Designing a minibinder against a Cupriavidus transposase

A helical surface that mixes hydrophobic side chains with charged ones poses a chemical problem: a binder has to shield the former from water without leaving the latter buried and unpaired. Here that surface belongs to an IS116/IS110/IS902 family transposase from Cupriavidus. All structures and changes in binding described below are computed, and none has been checked by measurement.

The target sequence, possibly one domain of the protein: MVLARFALQIRPPARPLPDEAQREFADLLDRRSQLVAMRAQEKAWVATAPPVALKSLKEHIAWLDARIKSHDIDMTHKLRTSDVWKNKVELLDSMPT

The starting minibinder, 63 residues long: MDFFKSLSEKELIELFKLFIKLAKNQKQREGVARIFYLLLKDSYDKEKTKKIKEYMYKNYVAQ

Co-folded model of the target and the binder:
């Protein structure tokens, strides 16, 4: 890493765009992060919420938790059936050490 | 087909590293680890799943 950065500093790095499968995975991670952040914000509010708001807050947190879990399951299904991702790993393994 | 069950440990590690490169921050790296834990749990017994998950977390997620 350090040597590569030192040797290549002259040319601005062409930042390769992820291919479509990598982009989709990154977008799914971004959505997951948004859901987790929403849940964290609601959980923080529980600590100071008036009693009348607690039921609705806890219901919303439960909904977000269920959404995150279903999102994770969807991501696992996409990975388990992806020939694209399987091929990417196989190409890495075909290179001798 | 479920290609994940056919991967060697080396292939699992290389796939994990590809997804870790796509994570933008520590929370996303933990998200990747969660996803792979779920995949491992469906593919391996409880003890093997735990050992592989801890290895991946220690080596590629934890700071």
């Amino acid at each position: 890493m350090v040597l590569a950065r030192f040797a290549l500093q002259i040319r601005p790095p062409a930042r390769p765009l992820p291919d479509e499968a990598q982009r989709e995975f990154a977008d799914l991670l971004d959505r997951r992060s948004q859901l987790v952040a929403m849940r964290a914000q609601e959980k923080a509010w529980v600590a100071t919420a008036p009693p009348v708001a607690l039921k609705s807050l806890k219901e919303h947190i439960a909904w977000l938790d269920a959404r995150i879990k279903s999102h994770d399951i969807d991501m696992t299904h996409k990975l388990r059936t992806s020939d694209v991702w399987k091929n990417k790993v196989e190409l890495l393994d075909s290179m001798p050490t | 087909m479920d290609f994940f069950k056919s991967l060697s440990e080396k292939e699992l590690i290389e796939l994990f590293k590809l997804f870790i490169k796509l994570a933008k921050n520590q929370k996303q790296r933990e998200g990747v680890a969660r996803i792979f834990y779920l995949l491992l749990k469906d593919s391996y017994d409880k003890e093997k799943t735990k050992k592989i998950k801890e290895y991946m977390y220690k080596n590629y997620v934890a700071q």

Each variant is made from, and compared with, the parent sequence, meaning the best design so far. Residues belong to the binder unless identified as the target's.

What follows from F4Y, I35V and D42N? Loop residue Phe4 grazes target Arg80. In helix 2, Ile35 rests on target Asp72 and Met75, and Asp42 forms a salt bridge with target Arg80.

Prediction: Affinity is predicted to be lower. Tyr4 hydrogen-bonds to the backbone of target Leu79, Val35 trades target Asp72 for Thr76, and neutral Asn42 gives up the salt bridge. The lost charge pair and smaller side chain may outweigh the gains.

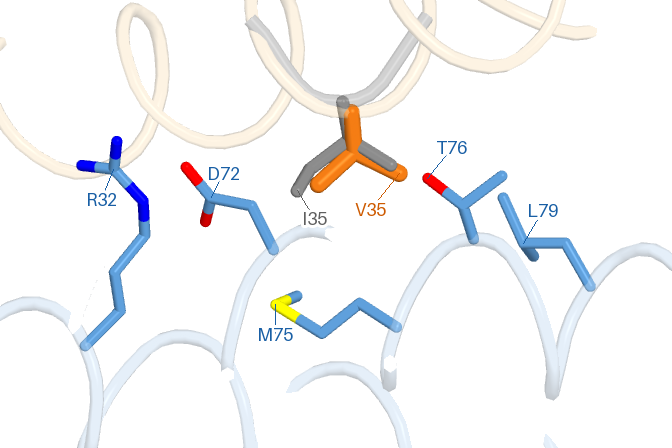
I35V is shown near target Asp72, Met75 and Thr76, with the old side chain gray, the new one orange and target residues blue. Each close-up shows one of several predicted models, with close polar atoms joined by dashes; the text goes by what most predictions agree on, which may be fewer bonds.

How do L12K and Y44F fare? Neither Leu12 in helix 1 nor loop residue Tyr44 has a steady contact with the target.

Prediction: Computed affinity is about the same, and the parent sequence stays. The new side chains also make no lasting contact, which probably explains the result.

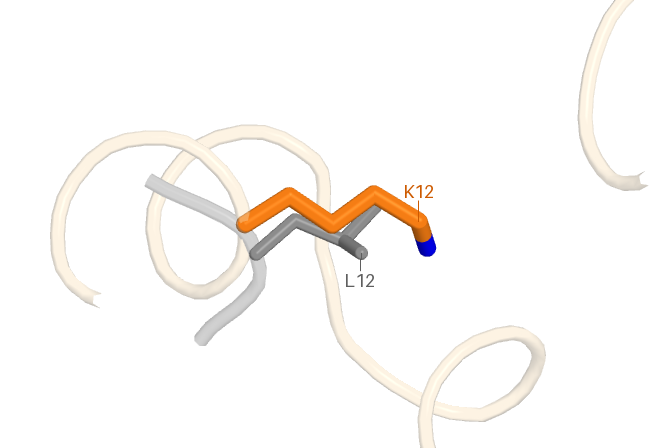
L12K is shown, with no target residue close enough to draw.

What happens with F19M and L39D? Phe19 in helix 1 lies against target Phe25, Leu79 and Trp85, while Leu39 in helix 2 meets target Thr76, Leu79 and Arg80.

Prediction: Modelled affinity is much lower, and the binder cannot be placed reliably. A plausible cause is the cost of burying aspartate's charge where leucine sits, although the two replacements are not separated.

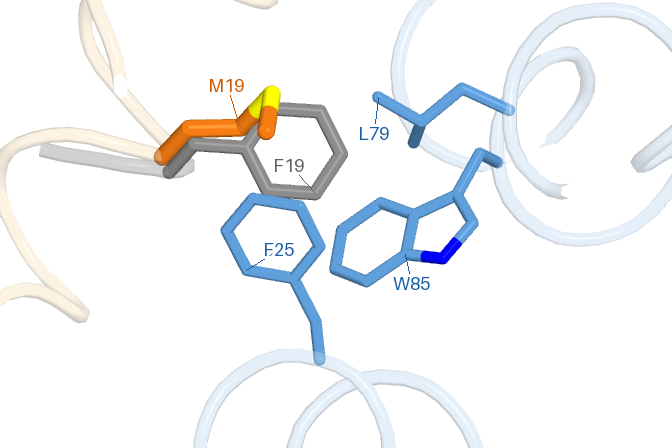
F19M, laid onto the parent sequence's pose, is shown with target Phe25, Leu79 and Trp85.

What comes of F19A and K27E? Phe19 touches target Phe25, Leu79 and Trp85, and Lys27 in helix 2 has no regular partner on the target.

Prediction: The predicted affinity is higher, and this variant becomes the parent sequence. Ala19 keeps only target Phe25. Glu27 forms a salt bridge with target Arg32, hydrogen-bonds to target Ser33 and touches target Val36. Elsewhere, Leu18, Ile35 and Phe36 gain target Lys88, Thr76 and Leu79, respectively. The acid plausibly suits the nearby arginine, and alanine may let the helices settle differently, but neither can take sole credit.

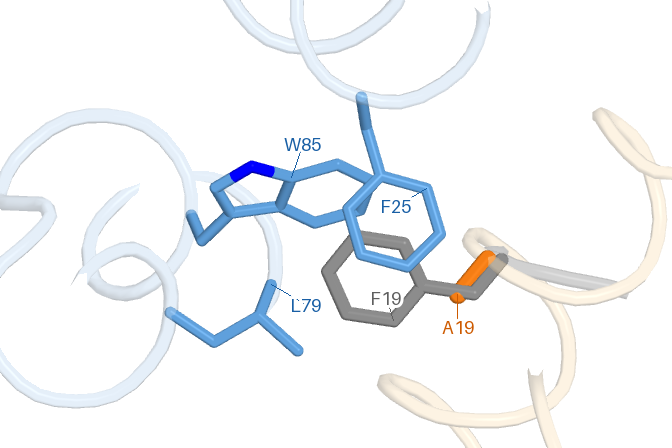
F19A is shown with target Phe25, Leu79 and Trp85.

What do Q28L, L39A and D42H do in helix 2? Gln28 rests on target Leu29 and hydrogen-bonds to target Asp30 and Ser33. Leu39 covers target Thr76, Leu79 and Arg80, and Asp42 touches that same arginine.

Prediction: Much lower affinity is computed, with no dependable model of the complex. Leucine cannot make glutamine's side-chain hydrogen bonds, and alanine fills less space than Leu39, so the helix may lose its hold at both ends.

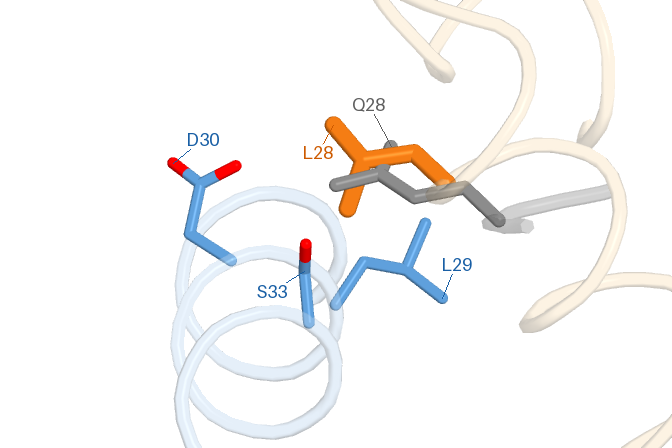
Q28L is shown with target Leu29, Asp30 and Ser33.

How does the binder respond to F3I, L18Q and Q28M? Loop residue Phe3 contacts target Arg80 and Lys86, Leu18 in helix 1 meets target Lys88, and Gln28 engages target Leu29, Asp30 and Ser33.

Prediction: Its expected affinity is lower. Ile3 retains only target Lys86, and Gln18 merely brushes target Trp85 and Lys88. Met28 touches target Asp30 and Ser33 without hydrogen bonding. Although Ala19 gains target Trp85, thinner packing and lost polar bonds probably count for more.

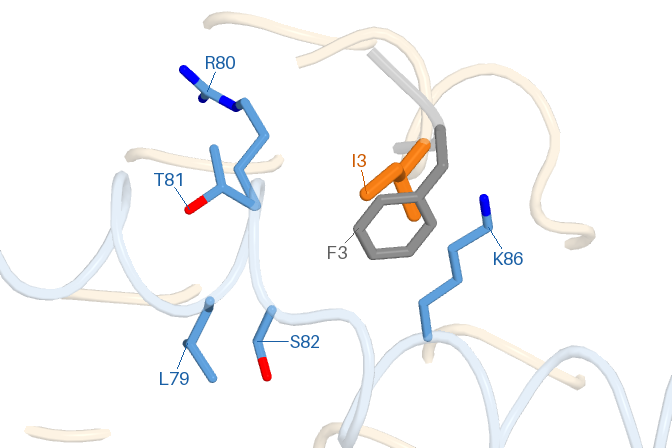
F3I is shown with target Leu79, Arg80 and Lys86.

What is the effect of L22Y, E27S and L39H? Leu22 in helix 1 sits against target Gln22, Phe25 and Trp85. Glu27 engages target Arg32, Ser33 and Val36, and Leu39 lies on target Thr76, Leu79 and Arg80.

Prediction: This variant has lower predicted affinity. Tyr22 keeps its neighbors and adds a hydrogen bond to target Gln22, but Ser27 and His39 hardly reach the target. The missing salt bridge and looser packing at position 39 are likely causes.

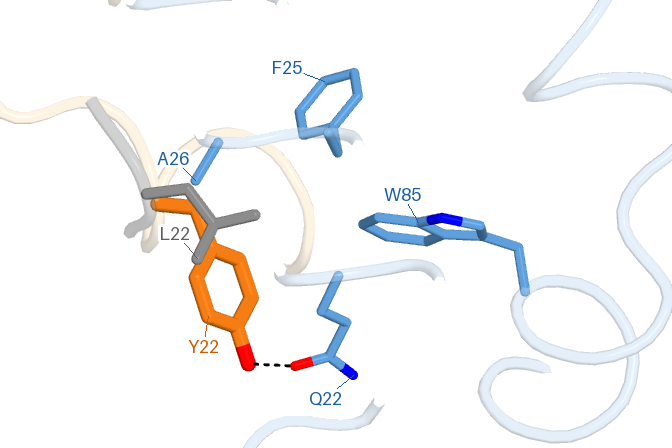
L22Y is shown with target Gln22, Phe25, Ala26 and Trp85.

What follows from G31E, F36L and L38M in helix 2? Gly31 lies just within reach of target Arg32, Phe36 touches target Leu79, and Leu38 rests on target Asp72 and Thr76.

Prediction: Computed affinity is far lower, and no trustworthy binding arrangement emerges. Glutamate may not fit in glycine's space, or the other replacements may disturb packing, but there are no contacts to decide the matter.

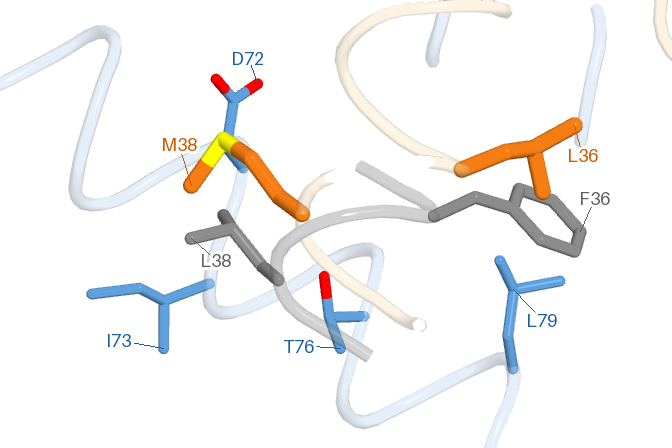
L38M and F36L are shown with target Asp72, Ile73, Thr76 and Leu79.

How do E27D and L39R fare? Glu27 pairs with target Arg32 and also meets target Ser33 and Val36, while Leu39 spans target Thr76, Leu79 and Arg80.

Prediction: The pair gives much lower modelled affinity. Asp27 keeps the hydrogen bond to target Ser33 but loses the salt bridge, suggesting that the shorter acid lacks the reach. Arg39 holds only target Thr76 and may be repelled by target Arg80.

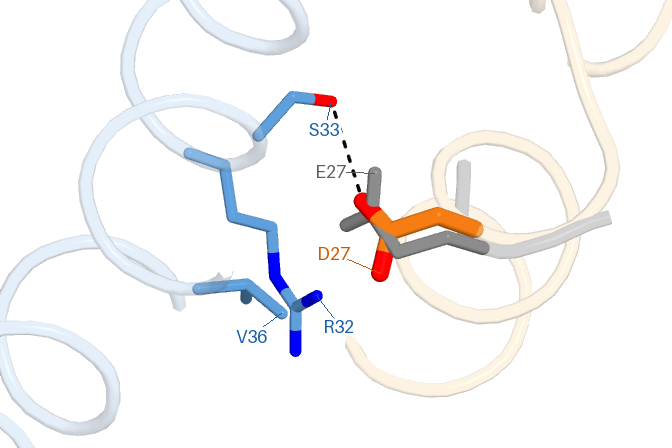
E27D is shown with target Arg32, Ser33 and Val36.

What do K17R and L22I do in helix 1? Lys17 has no steady target contact, and Leu22 touches target Gln22, Phe25 and Trp85.

Prediction: There is little change in predicted affinity, so the parent sequence stands. Arg17 stays off the interface, while Ile22 keeps leucine's partners and adds target Ala26. The two hydrophobic isomers seem to serve about equally.

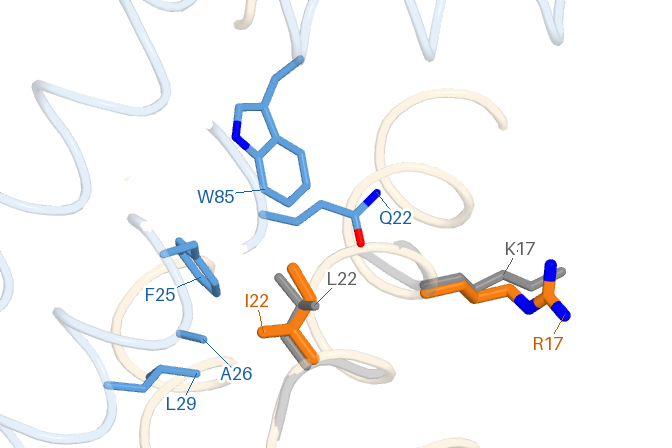
L22I and K17R are shown with target Gln22, Phe25, Ala26 and Trp85.

What comes of M1S, E11Q and L22I? Terminal Met1 makes no lasting contact. Glu11 in helix 1 touches target Val89 and the like-charged target Asp93, and Leu22 meets target Gln22, Phe25 and Trp85.

Prediction: Higher affinity is predicted, and all three replacements enter the parent sequence. Ser1 has no steady partner, Gln11 keeps glutamate's neighbors, and Ile22 again adds target Ala26, though Leu39 loses target Leu79. Since L22I makes little difference alongside K17R, relief of charge repulsion at position 11 is the likeliest explanation, although it is not isolated.

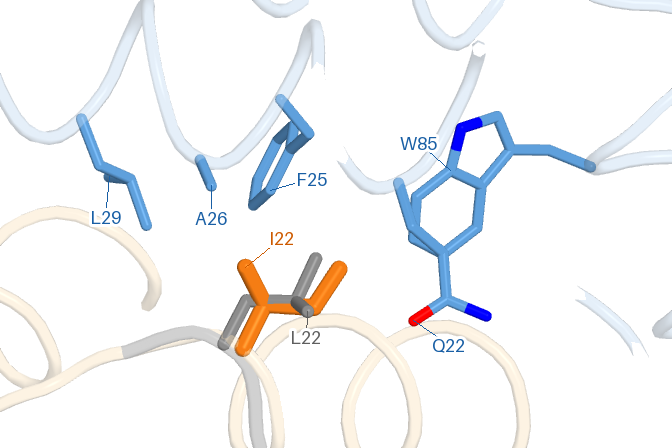
L22I is shown with target Gln22, Phe25, Ala26 and Trp85.

What happens with K17R and K53S? Neither Lys17 in helix 1 nor Lys53 in helix 3 consistently touches the target.

Prediction: Modelled affinity is higher, and both replacements are carried forward. Neither new residue engages the target. Elsewhere, Leu39 regains target Leu79, and both Ser43 and the backbone of Leu39 hydrogen-bond to target Arg80, while Phe4 and Asp42 lose packing. The effect may be indirect, as contacts at the replaced positions do not explain it.

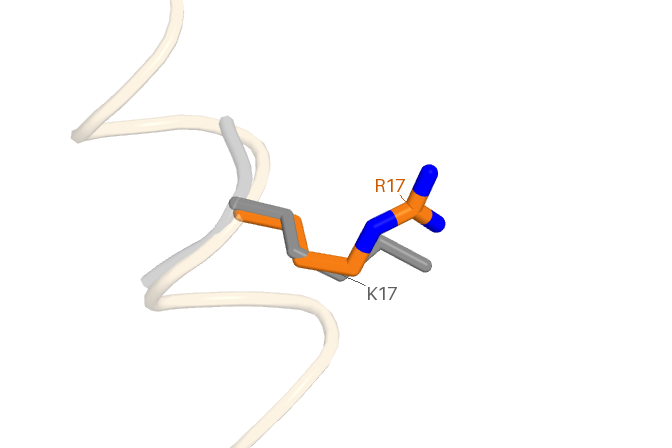
K17R is shown, with no target residue near enough to draw.

What is the effect of D45S and K58E? Loop residue Asp45 and Lys58 in helix 3 both lack steady target partners.

Prediction: Expected affinity is essentially unchanged, and neither replacement is kept. Ser45 and Glu58 also lack partners, so these charge changes probably matter little to the interface.

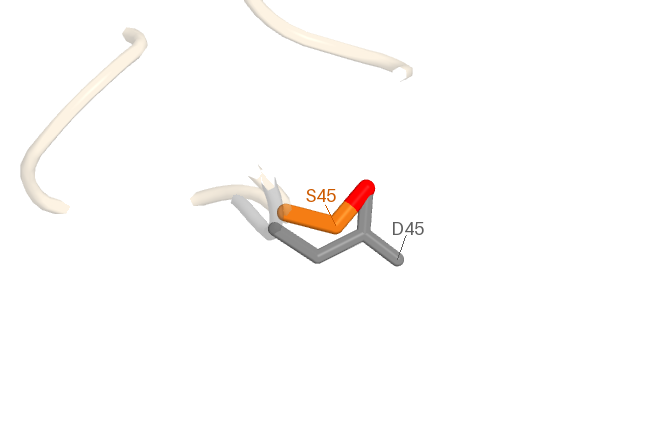
D45S is shown, with no target residue within drawing range.

How does the binder respond to L18E and K21G in helix 1? Leu18 now lies against target Trp85, Lys88 and Leu92, whereas Lys21 has no regular contact.

Prediction: Its computed affinity stays about level, and the parent sequence is retained. Glu18 forms a salt bridge with target Lys88 but loses target Trp85 and Leu92, and Gly21 stays clear. The charge pair may roughly repay the lost hydrophobic packing.

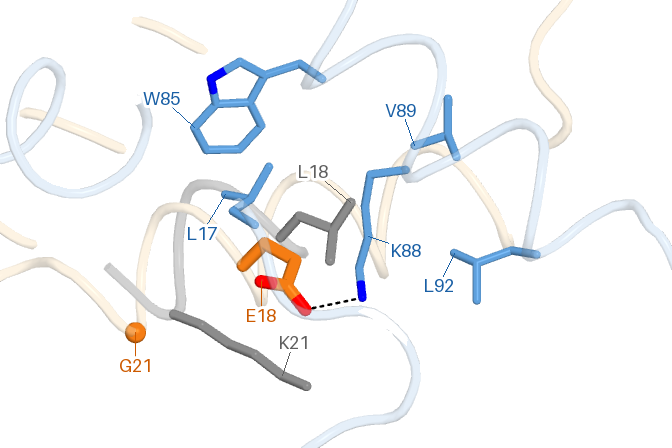
L18E and K21G are shown with target Trp85, Lys88, Val89 and Leu92.

What follows from S1D and F16A? Ser1 skims target Arg80, Thr81 and Asp83, and Phe16 in helix 1 makes no steady target contact.

Prediction: The predicted affinity is lower. Asp1 only brushes target Arg80 and Thr81, and Ala16 stays off the interface, so the contacts explain little. Repulsion from target Asp83 or weaker packing within the binder is possible.

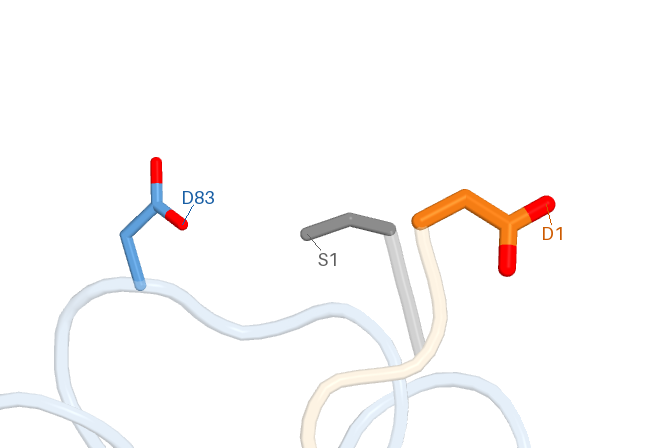
S1D is shown with target Asp83.

What do L39F and D42H do? Leu39 covers target Thr76, Leu79 and Arg80 and makes a backbone hydrogen bond to that arginine, which Asp42 only grazes.

Prediction: Affinity is modelled as lower. Phe39 preserves leucine's contacts and His42 leans on target Arg80, but Leu38 loses target Thr76 and Ser43 loses its hydrogen bond. Ile35 gains a backbone hydrogen bond to target Thr76, so the bulkier rings may be shifting helix 2 at a net cost.

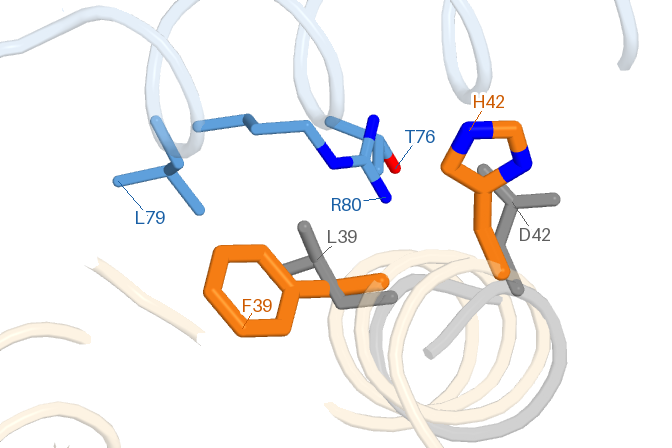
L39F and D42H are shown with target Thr76, Leu79 and Arg80.

How do L15I and A23F fare? Leu15 in helix 1 rests on target Trp85 and Val89, and loop residue Ala23 lightly touches target Leu29.

Prediction: Far lower affinity is predicted, and the binder's position is left uncertain. Phenylalanine may crowd the turn between the helices, or isoleucine's branching may fit poorly at position 15.

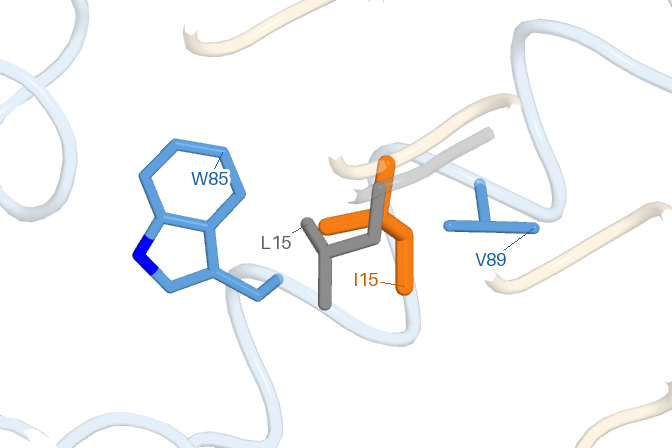
L15I is shown with target Trp85 and Val89.

The best design overall carries M1S, E11Q, K17R, F19A, L22I, K27E and K53S. Its predicted affinity is much higher than that of the starting design, and its interface is modelled with confidence.

Its sequence: SDFFKSLSEKQLIELFRLAIKIAKNQEQREGVARIFYLLLKDSYDKEKTKKISEYMYKNYVAQ

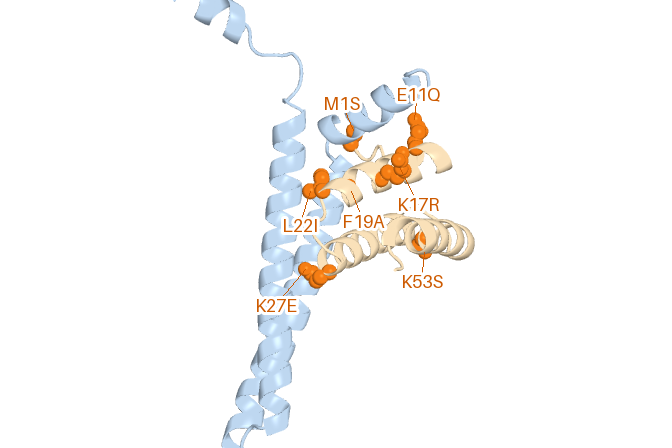
The whole final complex is shown with the target pale blue, the binder pale orange and side chains that differ from the start as orange spheres.

The predictions favor a hydrophobic face spread across two helices. In helix 1, Leu15, Leu18, a small Ala19 and leucine or isoleucine at 22 cover the patch around target Phe25 and Trp85, though glutamate appears tolerated at 18. In helix 2, Val32, Ile35, Phe36, Leu38 and Leu39 cover target Leu29, Met75, Thr76 and Leu79. Leucine looks best suited to position 39, since every variant replacing it has lower predicted affinity, although each also carries other replacements.

Around this face, they favor matched polar groups: glutamate at 27 for target Arg32, glutamine at 28 for target Asp30 and Ser33, and neutral glutamine at 11 beside target Asp93. In the final model, Lys24 also pairs with target Asp30, while Asp2 and Ser43 hold target Arg80. The combined replacements argue against charge or a change of size at 39, shorter side chains at 27 and nonpolar ones at 28, and, more tentatively, against added bulk at 23 or 31.